A phenylalanine on one of the target's helices was the landmark of this site, part of a hydrophobic patch with two arginines and a loop aspartate nearby. The target was a helix-turn-helix domain protein from Capnocytophaga, and the binder an antibody Fv. All structures and binding changes described here were computed predictions, not experimental observations.

Target: MKFLINIRKKRIEKGFSQEMMALELGISQSAYAKIENGKQKLPTRTLVRIAAILDTSIASLFDENVKDES

Starting Fv: VH: EVQLVQSGAEVKKPGASVKVSCKASGYTFTSHYMHWVRQAPGQGLEWIGYIRLRTGRTTYARKFQGRVTMTADTSTSTVYMELSSLRSEDTAVYYCARGEPELGYVPDYWGQGTLVTVSS VL: DVQVTQSPSSLSASVGDRVTITCRSSQSFLLDIMKLVLSWYLHKPGKAPQLLIYETSTRASGVPDRFSGSGSGTDFTLTISSLQPEDFATYYCQQTVSYPLTFGQGTKVEIK

Predicted complex (target, then binder):
């Protein structure tokens, strides 16, 4: 899922750890890691909260020039 | 009870600046966003931007970048919006509105509005 | 930018009528995300806007059951099942998916 790749990229770009994301979301670091790695379903409301933590628009998680072809 | 109380009406000349305040009460100020939205006479609602109170970070609509500054004073739970280089088309009612992160940034509670009139 | 366009721009109705207002987004997104970022407001002259519906179909606190929302993809609706005297107002949809966070142009509901 490309939006998971974008979430990871934006998190790293902001200098945020998975632990920091988990703390802000009120979940365990293990739970956050499973979500980011596609091993646990991402609730759509959690996606909205992730955009808020990353201080970015929700749209930017879907369309920020992440290409599979290359 | 959530309350957002805005400063009073302003009359300004073209080229001046205006600073509107919005005092919040009834909730944890720093856990939310504050949007600013305006409505010019006979027009719809127009989003100006918001400030994230936890960090002080701002996001402005491109139309207003360079002319708008949003700030906050957490000790008084007050948000300010300053709009510079005023023109007659800036005549509008300006609203602050609380943004709830759990509701996808949705403005849920609104201030009473502040009329800003720009006349030559 | 994501635009939302309302239809109709105005309508006339009587108390007790069923009213339907549509909001169309210029874009849709994966996971049907527009459903979480589409909201509706009621606005009367001289008053602050009032949130009616968020996340397409969830009524805000204190909003009567006669207000309902639905939709997915790019097409969303607000329905007032039995119009009351206090419901004559201008209604706005809003998207919060992309900056700038845009409102529809408004739908004025007037007394017939």
């Amino acid at each position: 899922m490309k939006f998971l790749i974008n979430i990871r990229k934006k998190r790293i770009e902001k200098g945020f750890s998975q632990e920091m994301m988990a703390l802000e979301l009120g979940i365990s670091q293990s739970a956050y890691a499973k979500i980011e790695n596609g091993k646990q379903k991402l609730p759509t409301r959690t996606l909205v909260r992730i955009a808020a933590i990353l201080d970015t628009s929700i749209a930017s998680l879907f369309d920020e020039n992440v290409k599979d072809e290359s | 009870e959530v309350q957002l109380v805005q400063s009073g009406a302003e009359v300004k000349k073209p080229g001046a600046s205006v600073k509107v305040s919005c005092k919040a009460s009834g909730y944890t100020f720093t856990s939310h966003y504050m949007h600013w939205v305006r409505q010019a006479p006979g027009q719809g609602l127009e989003w100006i931007g918001y400030i994230r109170l936890r960090t002080g970070r701002t996001t402005y609509a491109r139309k207003f970048q360079g002319r708008v500054t949003m700030t906050a004073d957490t000790s008084t739970s007050t948000v300010y919006m300053e709009l510079s280089s005023l023109r007659s088309e800036d005549t509008a009612v300006y609203y602050c509105a609380r943004g709830e992160p759990e509701l996808g940034y949705v403005p849920d509670y609104w201030g009473q509005g502040t009329l800003v009139t720009v006349s030559s | 930018d994501v635009q939302v366009t309302q239809s109709p721009s105005s309508l006339s109705a009587s108390v007790g009528d069923r009213v339907t207002i549509t909001c169309r987004s210029s874009q849709s997104f994966l996971l049907d995300i527009m459903k979480l970022v589409l909201s509706w407001y009621l606005h009367k002259p001289g008053k602050a806007p009032q949130l009616l519906i968020y996340e397409t179909s969830t009524r805000a606190s204190g909003v009567p059951d006669r207000f309902s929302g639905s939709g997915s993809g790019t097409d969303f609706t607000l329905t007032i099942s039995s119009l009351q005297p206090e419901d004559f107002a201008t209604y706005y949809c809003q998207q919060t998916v992309s900056y700038p966070l845009t409102f529809g142009q408004g739908t004025k509901v007037e007394i017939k």

H: and L: mark the binder's heavy and light chains, each numbered sequentially; target residues have no prefix. Each mutant was made from and compared with the template, the best design so far, initially the starting Fv.

## L:T96I

In CDR-L3, L:T96 only grazed I58. Isoleucine was predicted to be deleterious, and the model could not place the mutant reliably. So slight a contact explained little; perhaps the threonine supported the loop's shape.

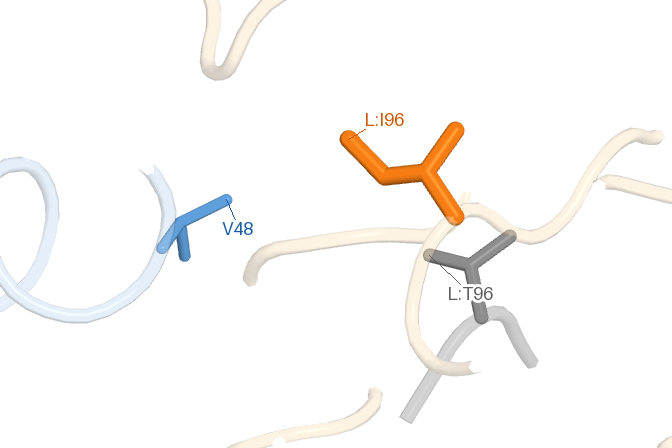
L:T96I near V48, with the old side chain gray, the new one orange and the target's residues blue. Each close-up shows one of several predicted models, with close polar atoms joined by dashes; only those that persist from model to model count as bonds in the text.

## H:E102G + L:F29I

H:E102 in CDR-H3 formed a salt bridge with R49 and a backbone hydrogen bond to R45, while L:F29 in CDR-L1 lay against A59 and F62. Predicted binding was weaker. Both replacements merely brushed the target, and packing of H:R57 against D55 and L:L31 against F3 disappeared. Losing either the charge or the ring could have been responsible.

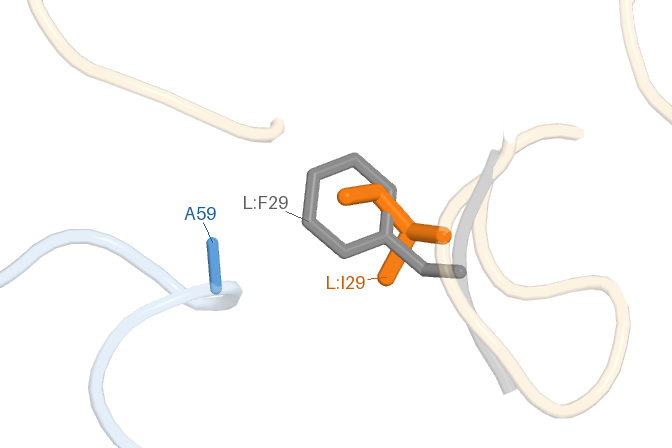
L:F29I beside A59, with the old binder overlaid on the new pose.

## L:L31E

L:L31 in CDR-L1 rested on F3. With glutamate there, predicted affinity was lower. The new side chain found no lasting partner, probably because a carboxylate suited this nonpolar surface poorly.

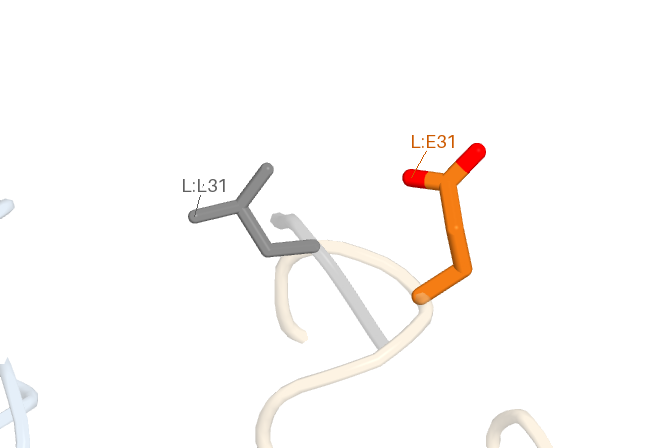
L:L31E, with the old binder overlaid on the new pose and no target residue close enough to draw.

## H:R52K + L:L30W

H:R52 in CDR-H2 skimmed A52, I53 and D55, and L:L30 in CDR-L1 leaned on F62. The modelled interaction got weaker. Yet lysine hydrogen-bonded to the A52 and I53 backbone and paired with D55, while tryptophan stayed on F62. H:R57 lost its packing against D55, but overall the contacts did not explain the decline.

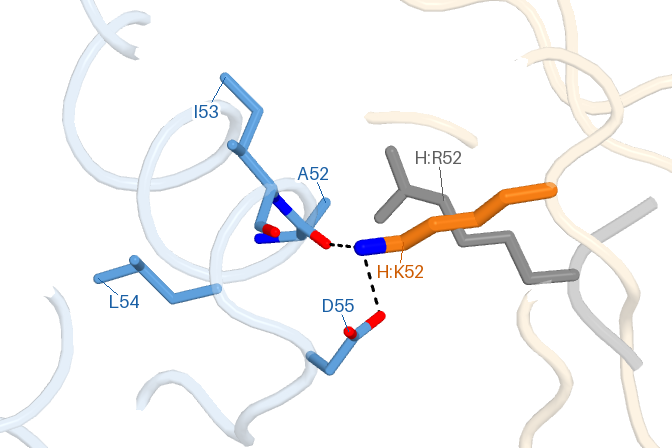
H:R52K beside A52, I53, L54 and D55.

## L:L36W

L:L36 in CDR-L1 nestled against T44, R45 and V48. The swap was predicted to be neutral and was not kept. Tryptophan retained T44 and R45 but not V48, so its extra bulk apparently added nothing useful.

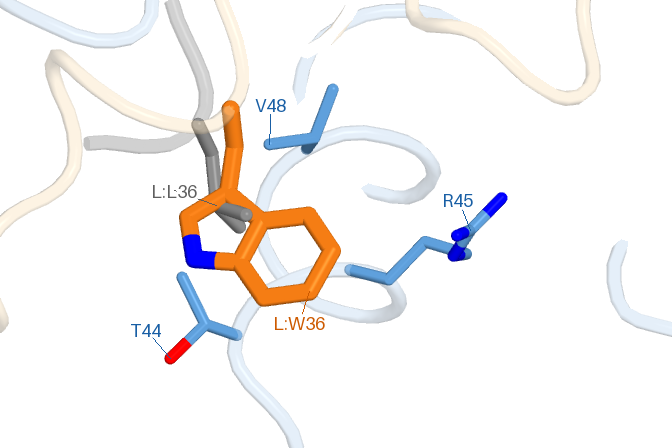
L:L36W with T44, R45 and V48.

## L:Y99L

The ring of L:Y99 in CDR-L3 covered the loop residues T56 and S57. By the model, the leucine mutant was much less likely to bind. No reliable complex emerged, suggesting that a branched side chain could not replace a broad, flat ring here.

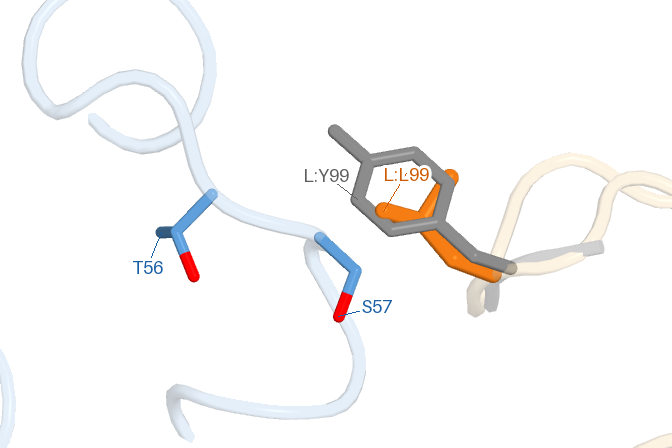
L:Y99L overlaid on the template's pose, beside T56 and S57.

## L:L30F

This swap put a ring in place of the CDR-L1 leucine that leaned on F62. Predicted affinity was about the same, and the template stood. Phenylalanine still met F62, although H:R57 no longer packed against D55, nor L:L31 against F3. The position seemed to accept either hydrophobic shape.

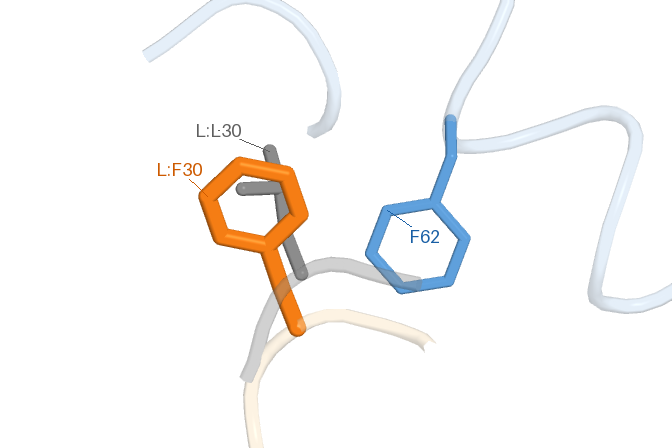
L:L30F next to F62.

## H:Y105F + L:Y99N

H:Y105 in CDR-H3 sat on A52 and hydrogen-bonded to the backbone of A52 and T56; L:Y99 covered T56 and S57. Predicted binding was far weaker, with no dependable pose. One swap removed a hydroxyl and the other a ring, and either loss might have loosened the hold around T56.

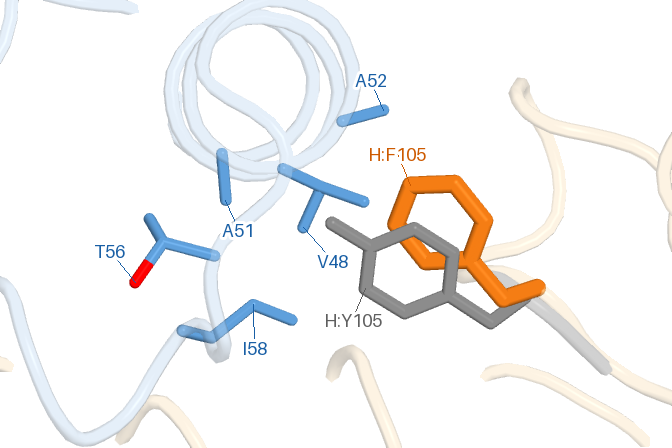
H:Y105F overlaid on the template's pose, near A52, T56 and I58.

## L:V37W + L:Y99H

L:V37 in CDR-L1, which just reached I58, was changed along with the tyrosine over T56 and S57. The pair was predicted to be strongly deleterious, and the binding mode became uncertain. Tryptophan may have crowded the interface, or the smaller, more polar histidine ring may have fitted poorly.

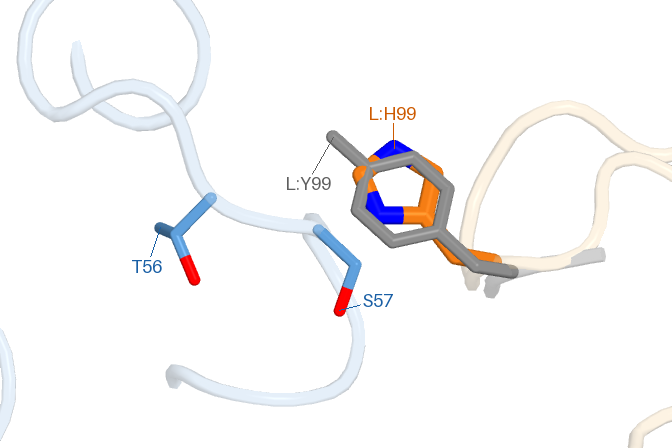
L:Y99H overlaid on the template's pose, beside T56 and S57.

## H:Y33T

H:Y33 in CDR-H1 made only glancing contact with A52. Predicted affinity was far lower with threonine, and the model settled on no clear pose. Direct contact could not account for this; the ring may have braced the neighbouring binder loops.

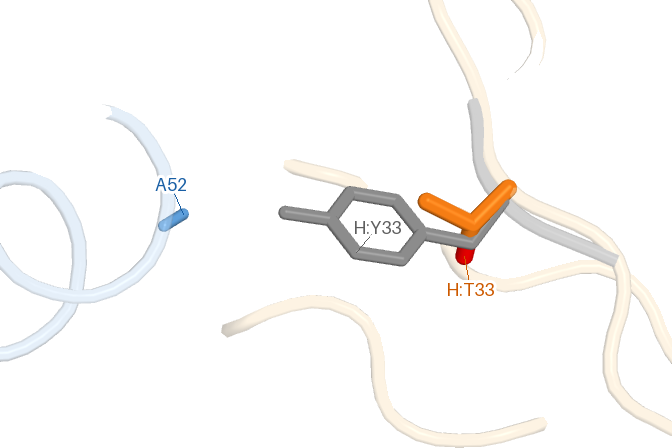
H:Y33T overlaid on the template's pose, near A52.

## L:V37I + L:Y99K

The valine at the edge of I58 grew by one carbon, and the tyrosine over T56 and S57 became lysine. The modelled interaction got much weaker, leaving no trustworthy contacts to read. Loss of the L:Y99 ring was again a plausible cause, though isoleucine was never tested alone.

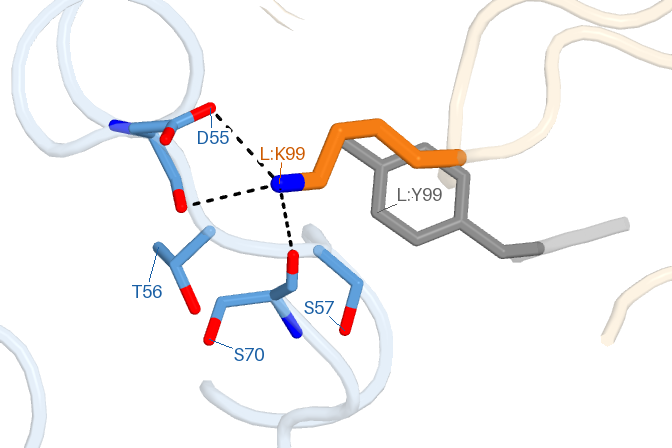
L:Y99K with D55, T56, S57 and S70.

## L:I33M

L:I33 in CDR-L1 fitted among T44, I58 and F62. Methionine made the Fv far less likely to bind, by the model, and its placement was unreliable. Hydrophobicity alone seemed insufficient: this spot probably suited isoleucine's compact branch better than a long, flexible chain.

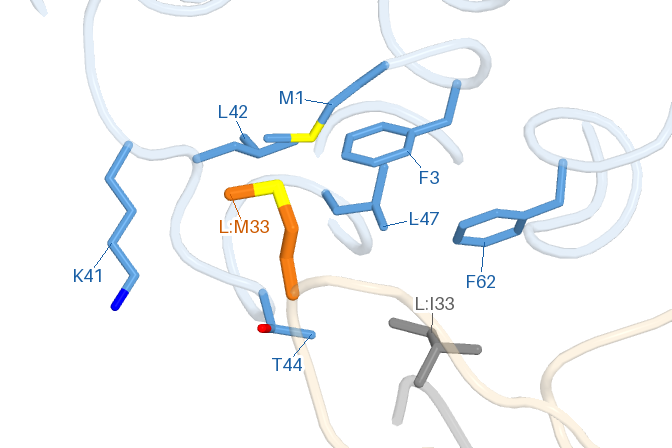
L:I33M overlaid on the template's pose, near F3, T44, L47 and F62.

## H:Y105R + L:S98K

H:Y105 held the backbone of A52 and T56, whereas L:S98 in CDR-L3 scarcely met S57 and A59. Predicted binding was much stronger, and this mutant became the template.

Arginine kept the packing against A52 and the bond to the T56 backbone, and lysine lay along A59, which L:F29 released. Elsewhere, H:Y33 gained packing and a hydrogen bond with D55, and L:L31 reached F62. The benefit may have come from this wider resettling, or from added positive charge near acidic target loops. Neither swap could be credited alone.

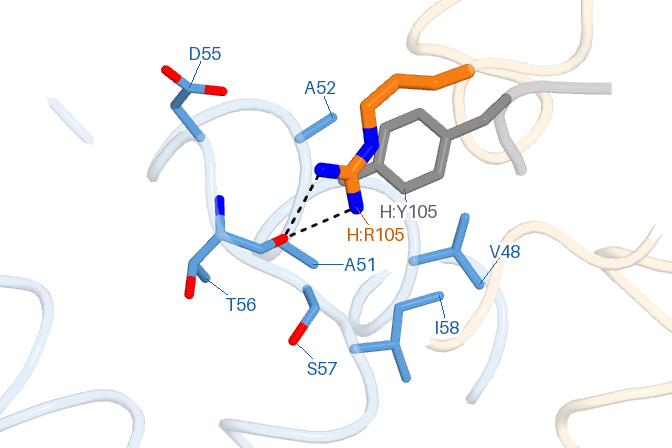
H:Y105R among V48, A52, D55, T56 and I58.

## L:Y99F

In the new template, L:Y99 rested against S57 and D68. Removing its hydroxyl was predicted to be beneficial, and the swap was carried forward. Phenylalanine kept both contacts, and H:Y50 in CDR-H2 gained a hydrogen bond to D55. Together with the earlier swaps here, this suggested that the six-membered ring was what mattered.

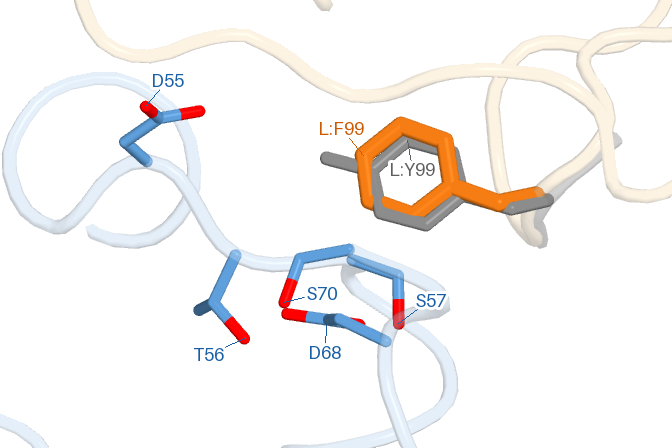
L:Y99F with D55, T56, S57, D68 and S70.

## H:Y33V + H:R57E

H:Y33 now hydrogen-bonded to D55 and the A52 backbone. H:R57 in CDR-H2 formed a salt bridge with D55 but sat near the like-charged K14. Predicted affinity was much lower for this mutant.

Valine made no stable contact, and glutamate paired with K14 at the price of facing D55. CDR-L1 also shifted: L:F29 traded F62 for A59, L:I33 left V48, and L:L36 left R45. Stripping D55 of two partners probably outweighed the new salt bridge.

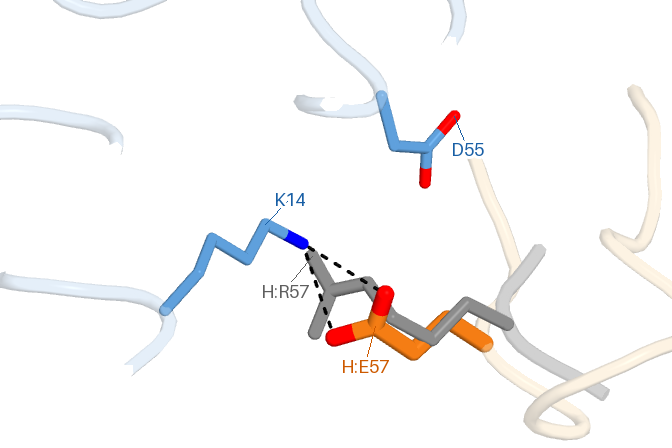
H:R57E with K14 and D55.

## H:R105Y + L:V97L

H:R105, on A52 and the T56 backbone, reverted to tyrosine. Leucine replaced L:V97 in CDR-L3, which touched I58 and made main-chain hydrogen bonds with I58 and A59. The modelled interaction got far weaker.

Tyrosine still bonded to T56, and leucine packed against I58 and A59, but the main-chain bond to I58 was gone. H:Y33 also let go of D55, and H:R52 lost its bond to the I53 backbone. Either swap might have shifted the Fv out of register.

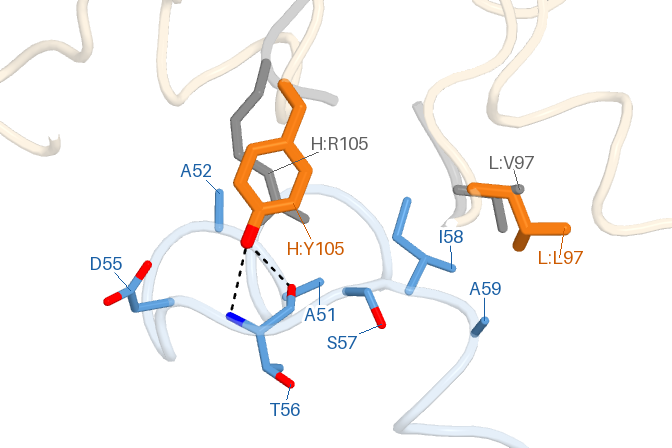
H:R105Y + L:V97L with A52, D55, T56, I58 and A59.

## The final design

The best design was the starting Fv with H:Y105R + L:S98K + L:Y99F. Its predicted binding was far stronger than at the start, and its interface was modelled with confidence.

Final Fv: VH: EVQLVQSGAEVKKPGASVKVSCKASGYTFTSHYMHWVRQAPGQGLEWIGYIRLRTGRTTYARKFQGRVTMTADTSTSTVYMELSSLRSEDTAVYYCARGEPELGRVPDYWGQGTLVTVSS VL: DVQVTQSPSSLSASVGDRVTITCRSSQSFLLDIMKLVLSWYLHKPGKAPQLLIYETSTRASGVPDRFSGSGSGTDFTLTISSLQPEDFATYYCQQTVKFPLTFGQGTKVEIK

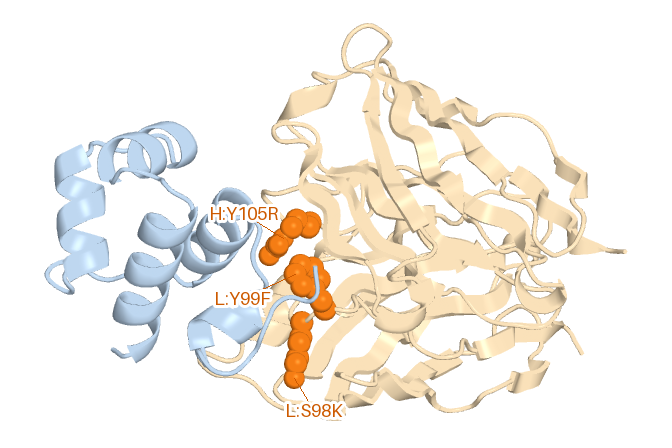
The final complex, with the target pale blue, the binder pale orange and the changed side chains as orange spheres.

## What the predictions favored

On the hydrophobic patch of F3, V48, I58 and F62, the predictions favored a nonpolar CDR-L1, particularly L:L31 and the branched L:I33. Single aromatic swaps at L:L30 and L:L36 were tolerated without gain. CDR-L3 did best with L:V97 bonded to the I58 and A59 backbone and a plain phenyl ring, L:F99, against S57 and D68.

On the polar side, the favored design surrounded D55 with H:Y33, H:Y50, H:R52 and H:R57, and met R49 and R45 with the acidic H:E102 and L:E55. The long, basic H:R105 and L:K98 brought the largest predicted gain as a pair.

The model argued against charge at L:L31, methionine at L:I33, isoleucine at L:T96, and losing the six-membered ring at H:Y33 or L:F99. Less directly, the double mutants warned against placing an acid beside D55, giving up the salt bridge to R49, or disturbing the main-chain bond to I58.